# Fitting a nanobody to the helices of a VapC toxin

A surface built mostly from helices, with greasy side chains lying beside polar and charged ones, poses an awkward chemical problem. A binder has to cover the nonpolar parts without stranding polar groups, using loops that must also hold their shape. Here the target is a VapC family toxin from a Xanthobacter type II toxin-antitoxin system, and the binder is a nanobody. Every structure and binding effect below is computed, not measured.

Target sequence: MIAYVTGTAIAEILADGPEALDLTTAIEAAKKVFTSSAAIYQAATILMDRHGLDAKMAMHGAESFARLAGIKVLPTTDQVYFDALTAREQQRRPGSNEPPDENALLDMAMCQQFRFPPRLLTAEGSASVR

Starting nanobody: EVQLQASGGGLVQPGGSLRLSCAASGIIVLFYSMSWYRQAPGKQREVVATIRSLGGPEYQDSVEGRFTISRDMAKNTVYLQMNSLKPEDTAVYFCNAGTGTLRGLDYWGQGTQVTVSS

Co-folded model of the target and the binder:
Amino acid sequence: MIAYVTGTAIAEILADGPEALDLTTAIEAAKKVFTSSAAIYQAATILMDRHGLDAKMAMHGAESFARLAGIKVLPTTDQVYFDALTAREQQRRPGSNEPPDENALLDMAMCQQFRFPPRLLTAEGSASVR
Amino acid sequence: EVQLQASGGGLVQPGGSLRLSCAASGIIVLFYSMSWYRQAPGKQREVVATIRSLGGPEYQDSVEGRFTISRDMAKNTVYLQMNSLKPEDTAVYFCNAGTGTLRGLDYWGQGTQVTVSS
Repeated sequence: MIAYVTGTAIAEILADGPEALDLTTAIEAAKKVFTSSAAIYQAATILMDRHGLDAKMAMHGAESFARLAGIKVLPTTDQVYFDALTAREQQRRPGSNEPPDENALLDMAMCQQFRFPPRLLTAEGSASVR
Repeated sequence: EVQLQASGGGLVQPGGSLRLSCAASGIIVLFYSMSWYRQAPGKQREVVATIRSLGGPEYQDSVEGRFTISRDMAKNTVYLQMNSLKPEDTAVYFCNAGTGTLRGLDYWGQGTQVTVSS
């Protein structure tokens, strides 16, 4: 079974948040684990916004964790951005001022690059900072 | 390659103080649960203090109030300040870095001897 780890999951694990144990258990159970450069960027922004880290420390933390955990970081290609934009257009709701969840769109587009859909490992941790 | 270099041990009289240092390379100490363990002659290794990933300290009951674990991000180093030392604190002290949850992300330094003797 192949897994894809989102930026929210990486940040949750690094912060030892309430979902960290379930996420690391799922990573260990997977045969191959992937993430993306966009997810690394997202994890870094969460670490900066929620934990007060500067950009260098946040980026290095997310990158070094992926490397040490054996998570392969895939490039976020032009095709991924195009697929995310296409999905963004299709999800537009008339009359809504709610901004789209850009990171969820990118995560979905990354998962679409696989021949078979990976298990999506993600976290809600942003609302549960304790 | 991950390396943890423990230092700062020595011989001290009861009531004295020592500061142990654990300098890390290959990891960033902020993102690991950094712990000090100790092993006295004839006893099993036991955790003494932990500073959690992005978090605060936890202590064994017998050292709480006497020992302080901290980190220095500029030097990527974890310290154990040991005050009011007692003969029962005599042990080899080891630094550990772990995630607490992922196998294979658990690193150990060499030991440093602490001897408390009158």

Numbering runs sequentially along each chain, not by an antibody scheme. Each trial mutates the incumbent, the best design so far.

## Trial 1: F31L

The nanobody's Phe31, in CDR1, has no assignable contacts, because the starting design has no reliable pose on the target. F31L is likely detrimental to binding relative to the incumbent. The smaller leucine leaves the pose unresolved, so contacts cannot explain the loss.

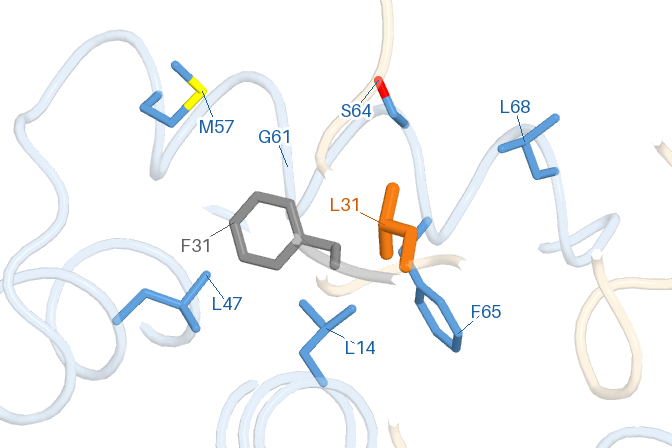
F31L, with the old side chain gray, the new one orange and target residues including Leu14, Met57 and Phe65 blue. In every panel, a dashed line is a polar contact in that particular model; a bond that most other predictions lack is treated as absent in the text.

## Trial 2: S53I

This mutation swaps the small hydroxyl side chain of CDR2's Ser53, its partners unknown, for a branched hydrocarbon. I'd call S53I a predicted loser for binding. The pose stays uncertain, and so does the reason.

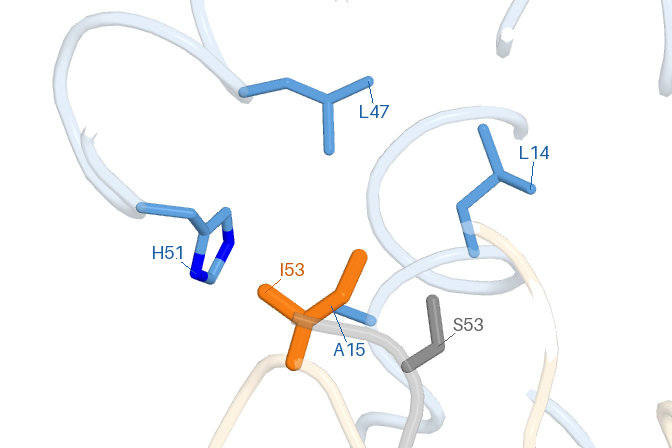
S53I near target Leu14, Ala15 and His51, with the old binder laid onto the new pose.

## Trial 3: F31V

The binder's still unplaced Phe31 now becomes valine. The F31V variant shows poorer predicted binding. No dependable pose emerges, though two aliphatic replacements have now fared worse than the ring.

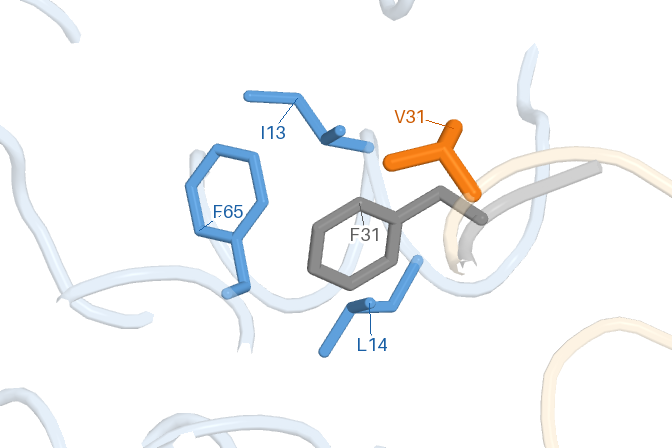
F31V near target Ile13, Leu14 and Phe65, with the old binder laid onto the new pose.

## Trial 4: R103G

In CDR3, Arg103 has no established partner, and glycine removes its side chain and charge. It seems that R103G is unfavorable to predicted binding. Without a credible pose, lost charge and added flexibility are both possible causes.

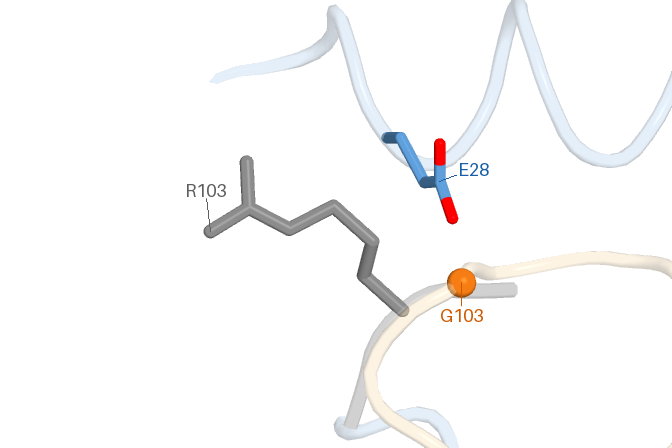
R103G beside target Glu28.

## Trial 5: F31Y

Tyrosine keeps the ring of the binder's unplaced Phe31 and adds a hydroxyl. The F31Y substitution reduces predicted affinity. The pose remains unsettled, but aromaticity alone appears insufficient here.

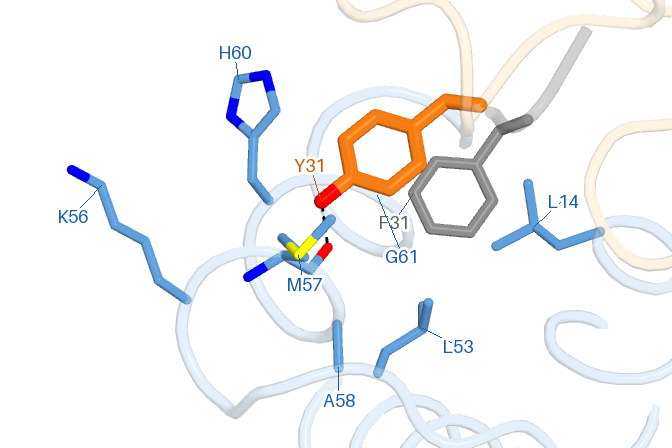
F31Y among target residues including Leu14, Leu53, Met57 and His60.

## Trial 6: L102P

CDR3's Leu102, also without defined contacts, becomes backbone-constraining proline. L102P is likely neutral for binding. Neither version docks convincingly, so the tie says little, and the starting design remains the incumbent.

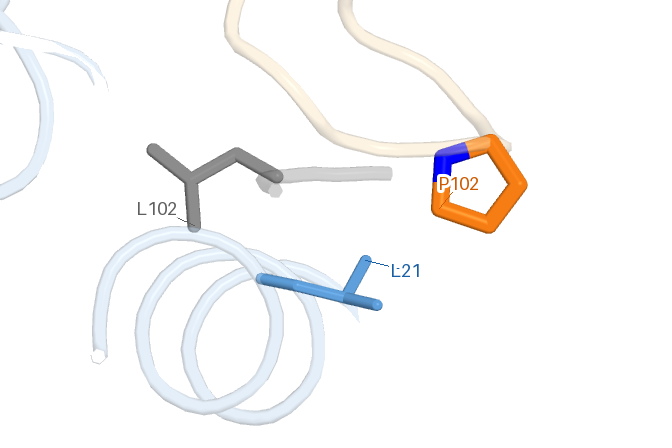
L102P near target Leu21, with the old binder laid onto the new pose.

## Trial 7: G104N

Gly104 is a flexible point in CDR3 with no known partner. I'd call G104N a big predicted winner, and it becomes the incumbent.

The nanobody now has a pose we can read, yet Asn104 makes no consistent contact with the target. The benefit may be indirect: asparagine allows fewer backbone shapes than glycine and could steady the loop.

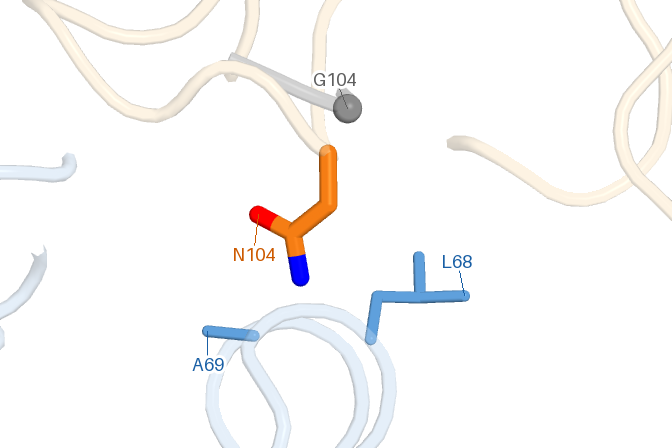
G104N near target Leu68 and Ala69.

## Trial 8: G100L

Gly100 in CDR3 grazes target Leu21 and Thr24. The G100L variant shows far poorer predicted binding.

Leu100 reaches target Phe65, while binder Leu30 and Leu102 pick up target Leu53 and Thr25, respectively. However, binder Thr101 loses its hydrogen bonds to target Thr24 and the Thr25 backbone. The added bulk probably displaces a closely fitted loop.

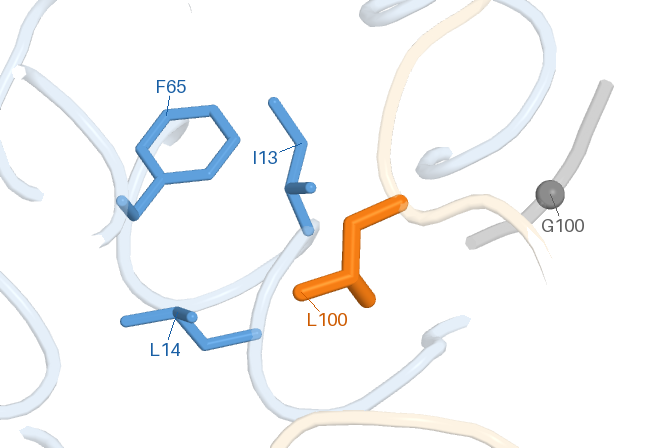
G100L near target Ile13, Leu14 and Phe65, with the old binder laid onto the new pose.

## Trial 9: Y32F

Tyr32 in CDR1 only brushes target Leu68. It seems that Y32F is favorable to predicted binding, and it joins G104N in the incumbent.

Phe32 rests properly against Leu68. Removing the hydroxyl plausibly lets the ring settle onto the leucine without taking a polar group out of water.

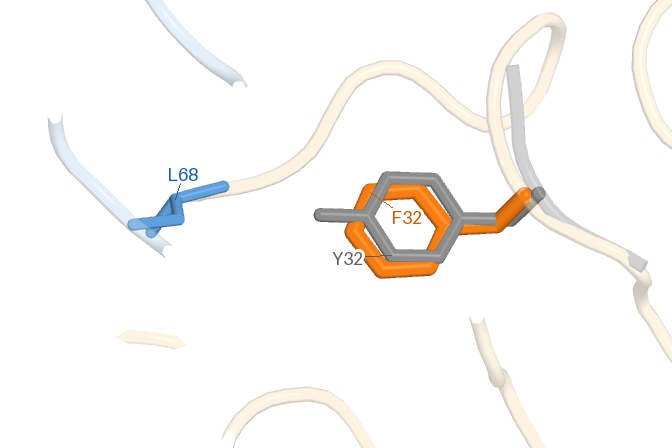
Y32F beside target Leu68.

## Trial 10: I28D

Ile28 in CDR1 lies against target Met57 and His60. The I28D substitution is predicted to be about neutral for affinity, and it is not kept.

Asp28 hydrogen-bonds to His60, and binder Ser33 gains a hydrogen bond to target Asp16. These polar gains may simply offset the lost packing.

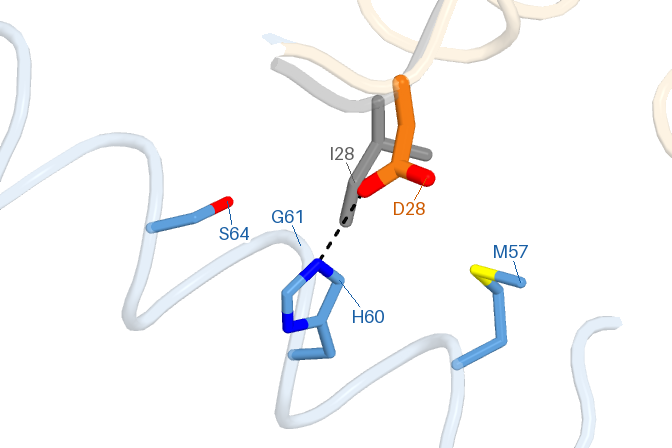
I28D near target Met57, His60, Gly61 and Ser64.

## Trial 11: F31R

In the incumbent, binder Phe31 nestles among target Leu14, Leu53, Met57 and Gly61. F31R is likely very detrimental to binding.

The reliable pose disappears. This nonpolar hollow presumably offers nothing to compensate a buried charge. A snug fit for phenylalanine would also account for the earlier losses, with leucine and valine too small and tyrosine too polar or long, although those designs had no trustworthy pose.

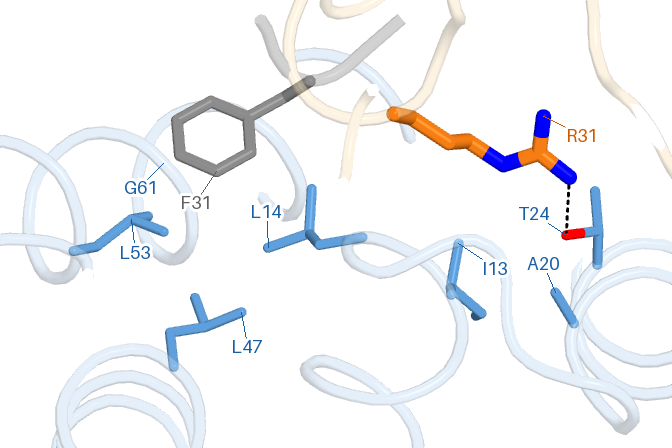
F31R among target residues including Leu14, Leu47, Leu53 and Gly61.

## Trial 12: T101G

Thr101 in CDR3 hydrogen-bonds to target Thr24 and Thr25 through its side chain, and to Thr24 through its backbone. I'd call T101G neutral for predicted binding, so threonine stays.

Gly101 retains only the backbone bond, and binder Arg103 loses its contacts with target Glu28. The tie suggests that the backbone bond matters more than the hydroxyl's bonds, which water could replace.

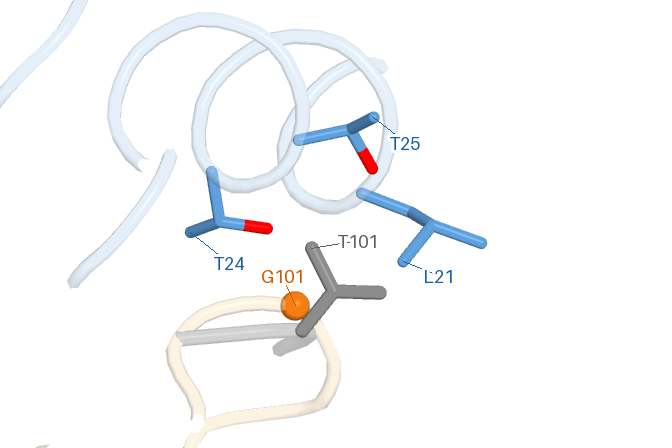
T101G near target Leu21, Thr24 and Thr25.

## Trial 13: L102M

The binder's Leu102 sits against target Thr24, Ile27, Glu28 and Phe65. The L102M variant shows essentially unchanged predicted binding and is not adopted.

Met102 keeps Thr24 and Phe65 but trades the others for Ala69, while binder Thr101 loses its bond to the target's Thr25 backbone. A similarly sized hydrophobe appears to serve about as well.

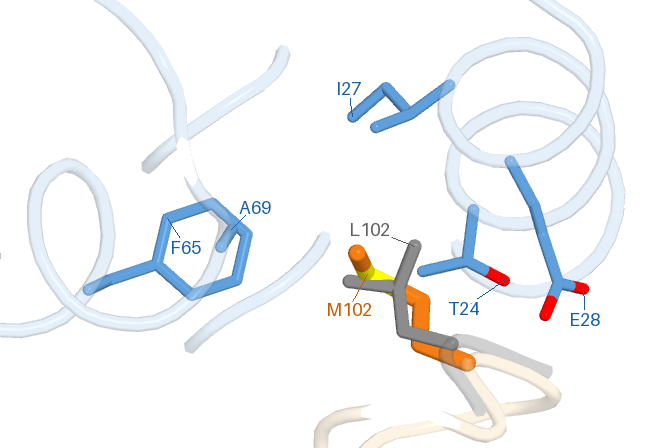
L102M among target Thr24, Ile27, Glu28, Phe65 and Ala69.

## Trial 14: L102T

The same leucine, spanning target Thr24, Ile27, Glu28 and Phe65, becomes shorter, polar threonine. It seems that L102T is unfavorable to predicted binding.

Thr102 only skims Glu28, and neighboring Thr101 loses its backbone bond to target Thr24 and its bonds to Thr25. New contacts from binder Leu30 and Met73, to target Leu53 and Met57 respectively, do not compensate. In the docked pose, a larger nonpolar side chain probably braces this stretch of loop.

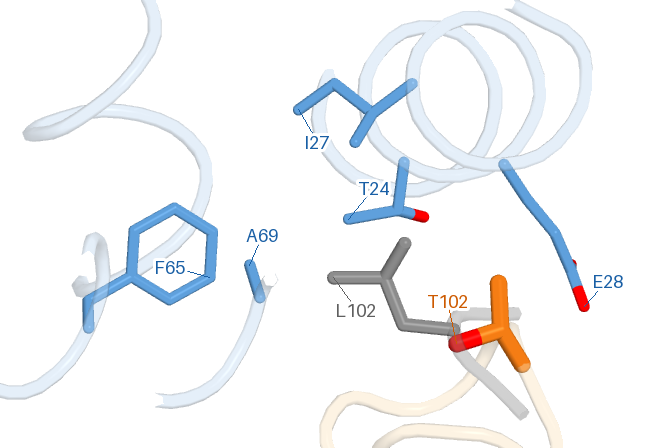
L102T among target Thr24, Ile27, Glu28, Phe65 and Ala69.

## Trial 15: T99I

Thr99 in CDR3 makes only glancing contact with target Ile13, Thr24 and Phe65. The T99I substitution greatly enhances predicted affinity, and the incumbent now carries it alongside G104N and Y32F.

Ile99 presses against Phe65. Isoleucine keeps threonine's branched shape but replaces the hydroxyl with a longer hydrocarbon arm, which likely suits the aromatic surface without disturbing the loop.

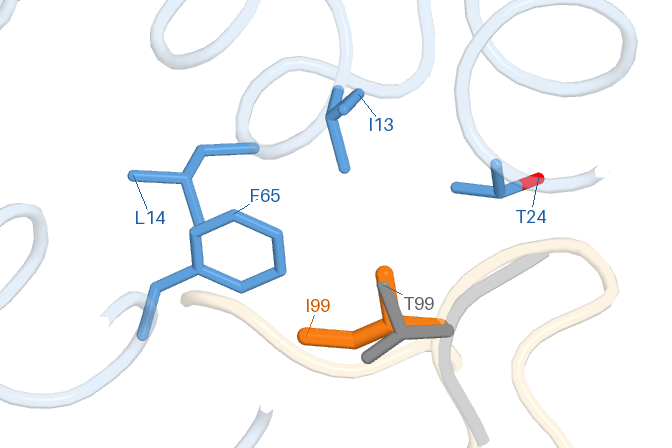
T99I near target Ile13, Leu14, Thr24 and Phe65.

## Trial 16: G100A

The binder's Gly100, lightly touching target Leu21 and Thr24, gains a methyl group. G100A is likely detrimental to binding and is dropped.

Ala100 makes fuller contact with both residues, so the contacts alone do not explain the loss. Taken with G100L, the result suggests that the loop needs glycine's small size or backbone freedom.

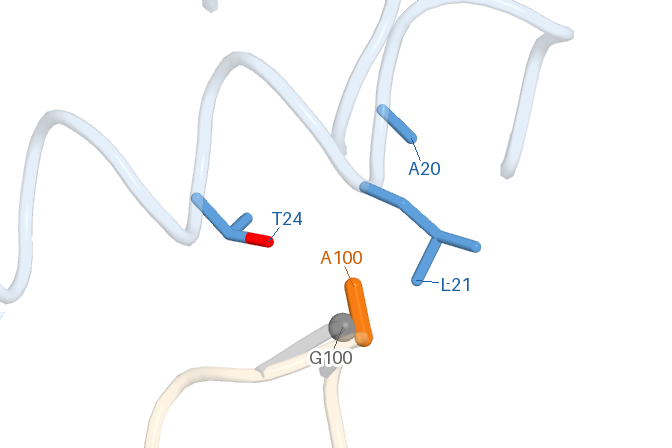
G100A near target Ala20, Leu21 and Thr24.

## Trial 17: F31R

Arginine is tried with Ile99 now present, and binder Phe31 still meeting target Leu14, Leu53, Met57 and Gly61. I'd call F31R a heavy predicted loser.

The model again fails to place the nanobody reliably. An improved CDR3 apparently cannot make up for a charge in this hollow.

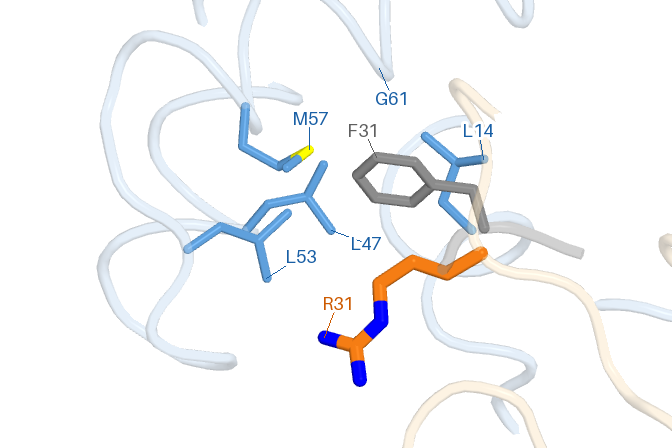
F31R among target Leu14, Leu47, Leu53, Met57 and Gly61.

## Trial 18: F32M

The binder's Phe32 leans on target Leu68. The F32M variant shows poorer predicted binding, so phenylalanine stays.

Met32 finds no lasting contact, and binder Leu105 loses target Phe65. Binder Leu54 gains target Leu14 and binder Arg103 forms a salt bridge with target Glu28, but these are not enough. Since phenylalanine beats both tyrosine and methionine, a rigid, wholly nonpolar ring seems to fit best.

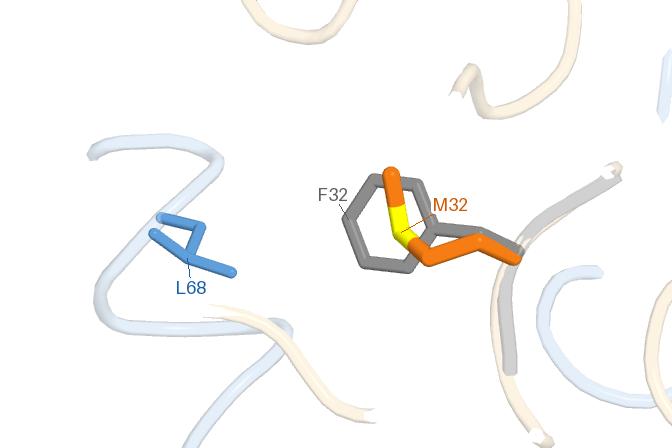
F32M beside target Leu68.

## What this target wants

The best design combines G104N, Y32F and T99I. It has a confidently modelled interface and far better predicted binding than the start.

Final nanobody: EVQLQASGGGLVQPGGSLRLSCAASGIIVLFFSMSWYRQAPGKQREVVATIRSLGGPEYQDSVEGRFTISRDMAKNTVYLQMNSLKPEDTAVYFCNAGIGTLRNLDYWGQGTQVTVSS

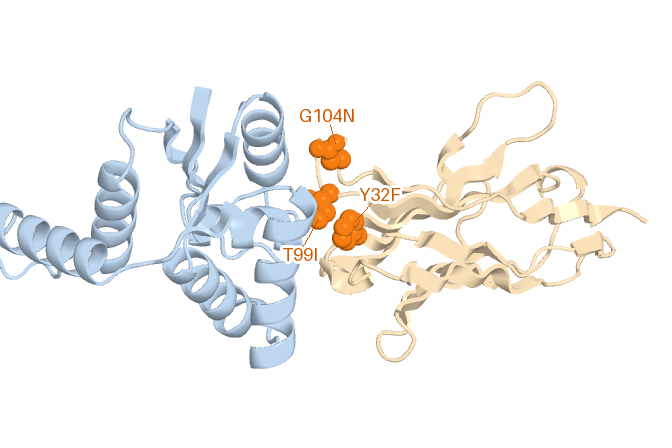
The final complex, with the target pale blue, the binder pale orange and side chains that differ from the start as orange spheres.

The predictions favor a nonpolar core. In CDR1, that means phenylalanine at 31, in the hollow lined by target Leu14, Leu53, Met57 and Gly61, and at 32, against target Leu68. In CDR3, Ile99, Leu102 and Leu105 gather around target Phe65, with methionine an acceptable alternative at 102. The loop also does best with glycine at 100 and asparagine at 104, probably for reasons of shape.

Around this core, binder Thr101 hydrogen-bonds to target Thr24 and Thr25, and binder Arg103 lies against target Glu28. In CDR2, Arg52 forms a salt bridge with target Asp16, Ser53 bonds to the target's Leu14 backbone, and Leu54 covers target Ala15, His51 and Leu53. Framework Met73 meets target Met57. Of these, Arg52, Leu54 and Met73 were never varied, so their importance is untested.

The predictions tolerate aspartate at binder position 28 and glycine at 101. They disfavor charge at 31, a hydroxyl or flexible chain at 32, added bulk at 100, and a short polar side chain at 99 or 102. Above all, they favor contacts that preserve the existing fit, since several variants gain new ones and still fare worse.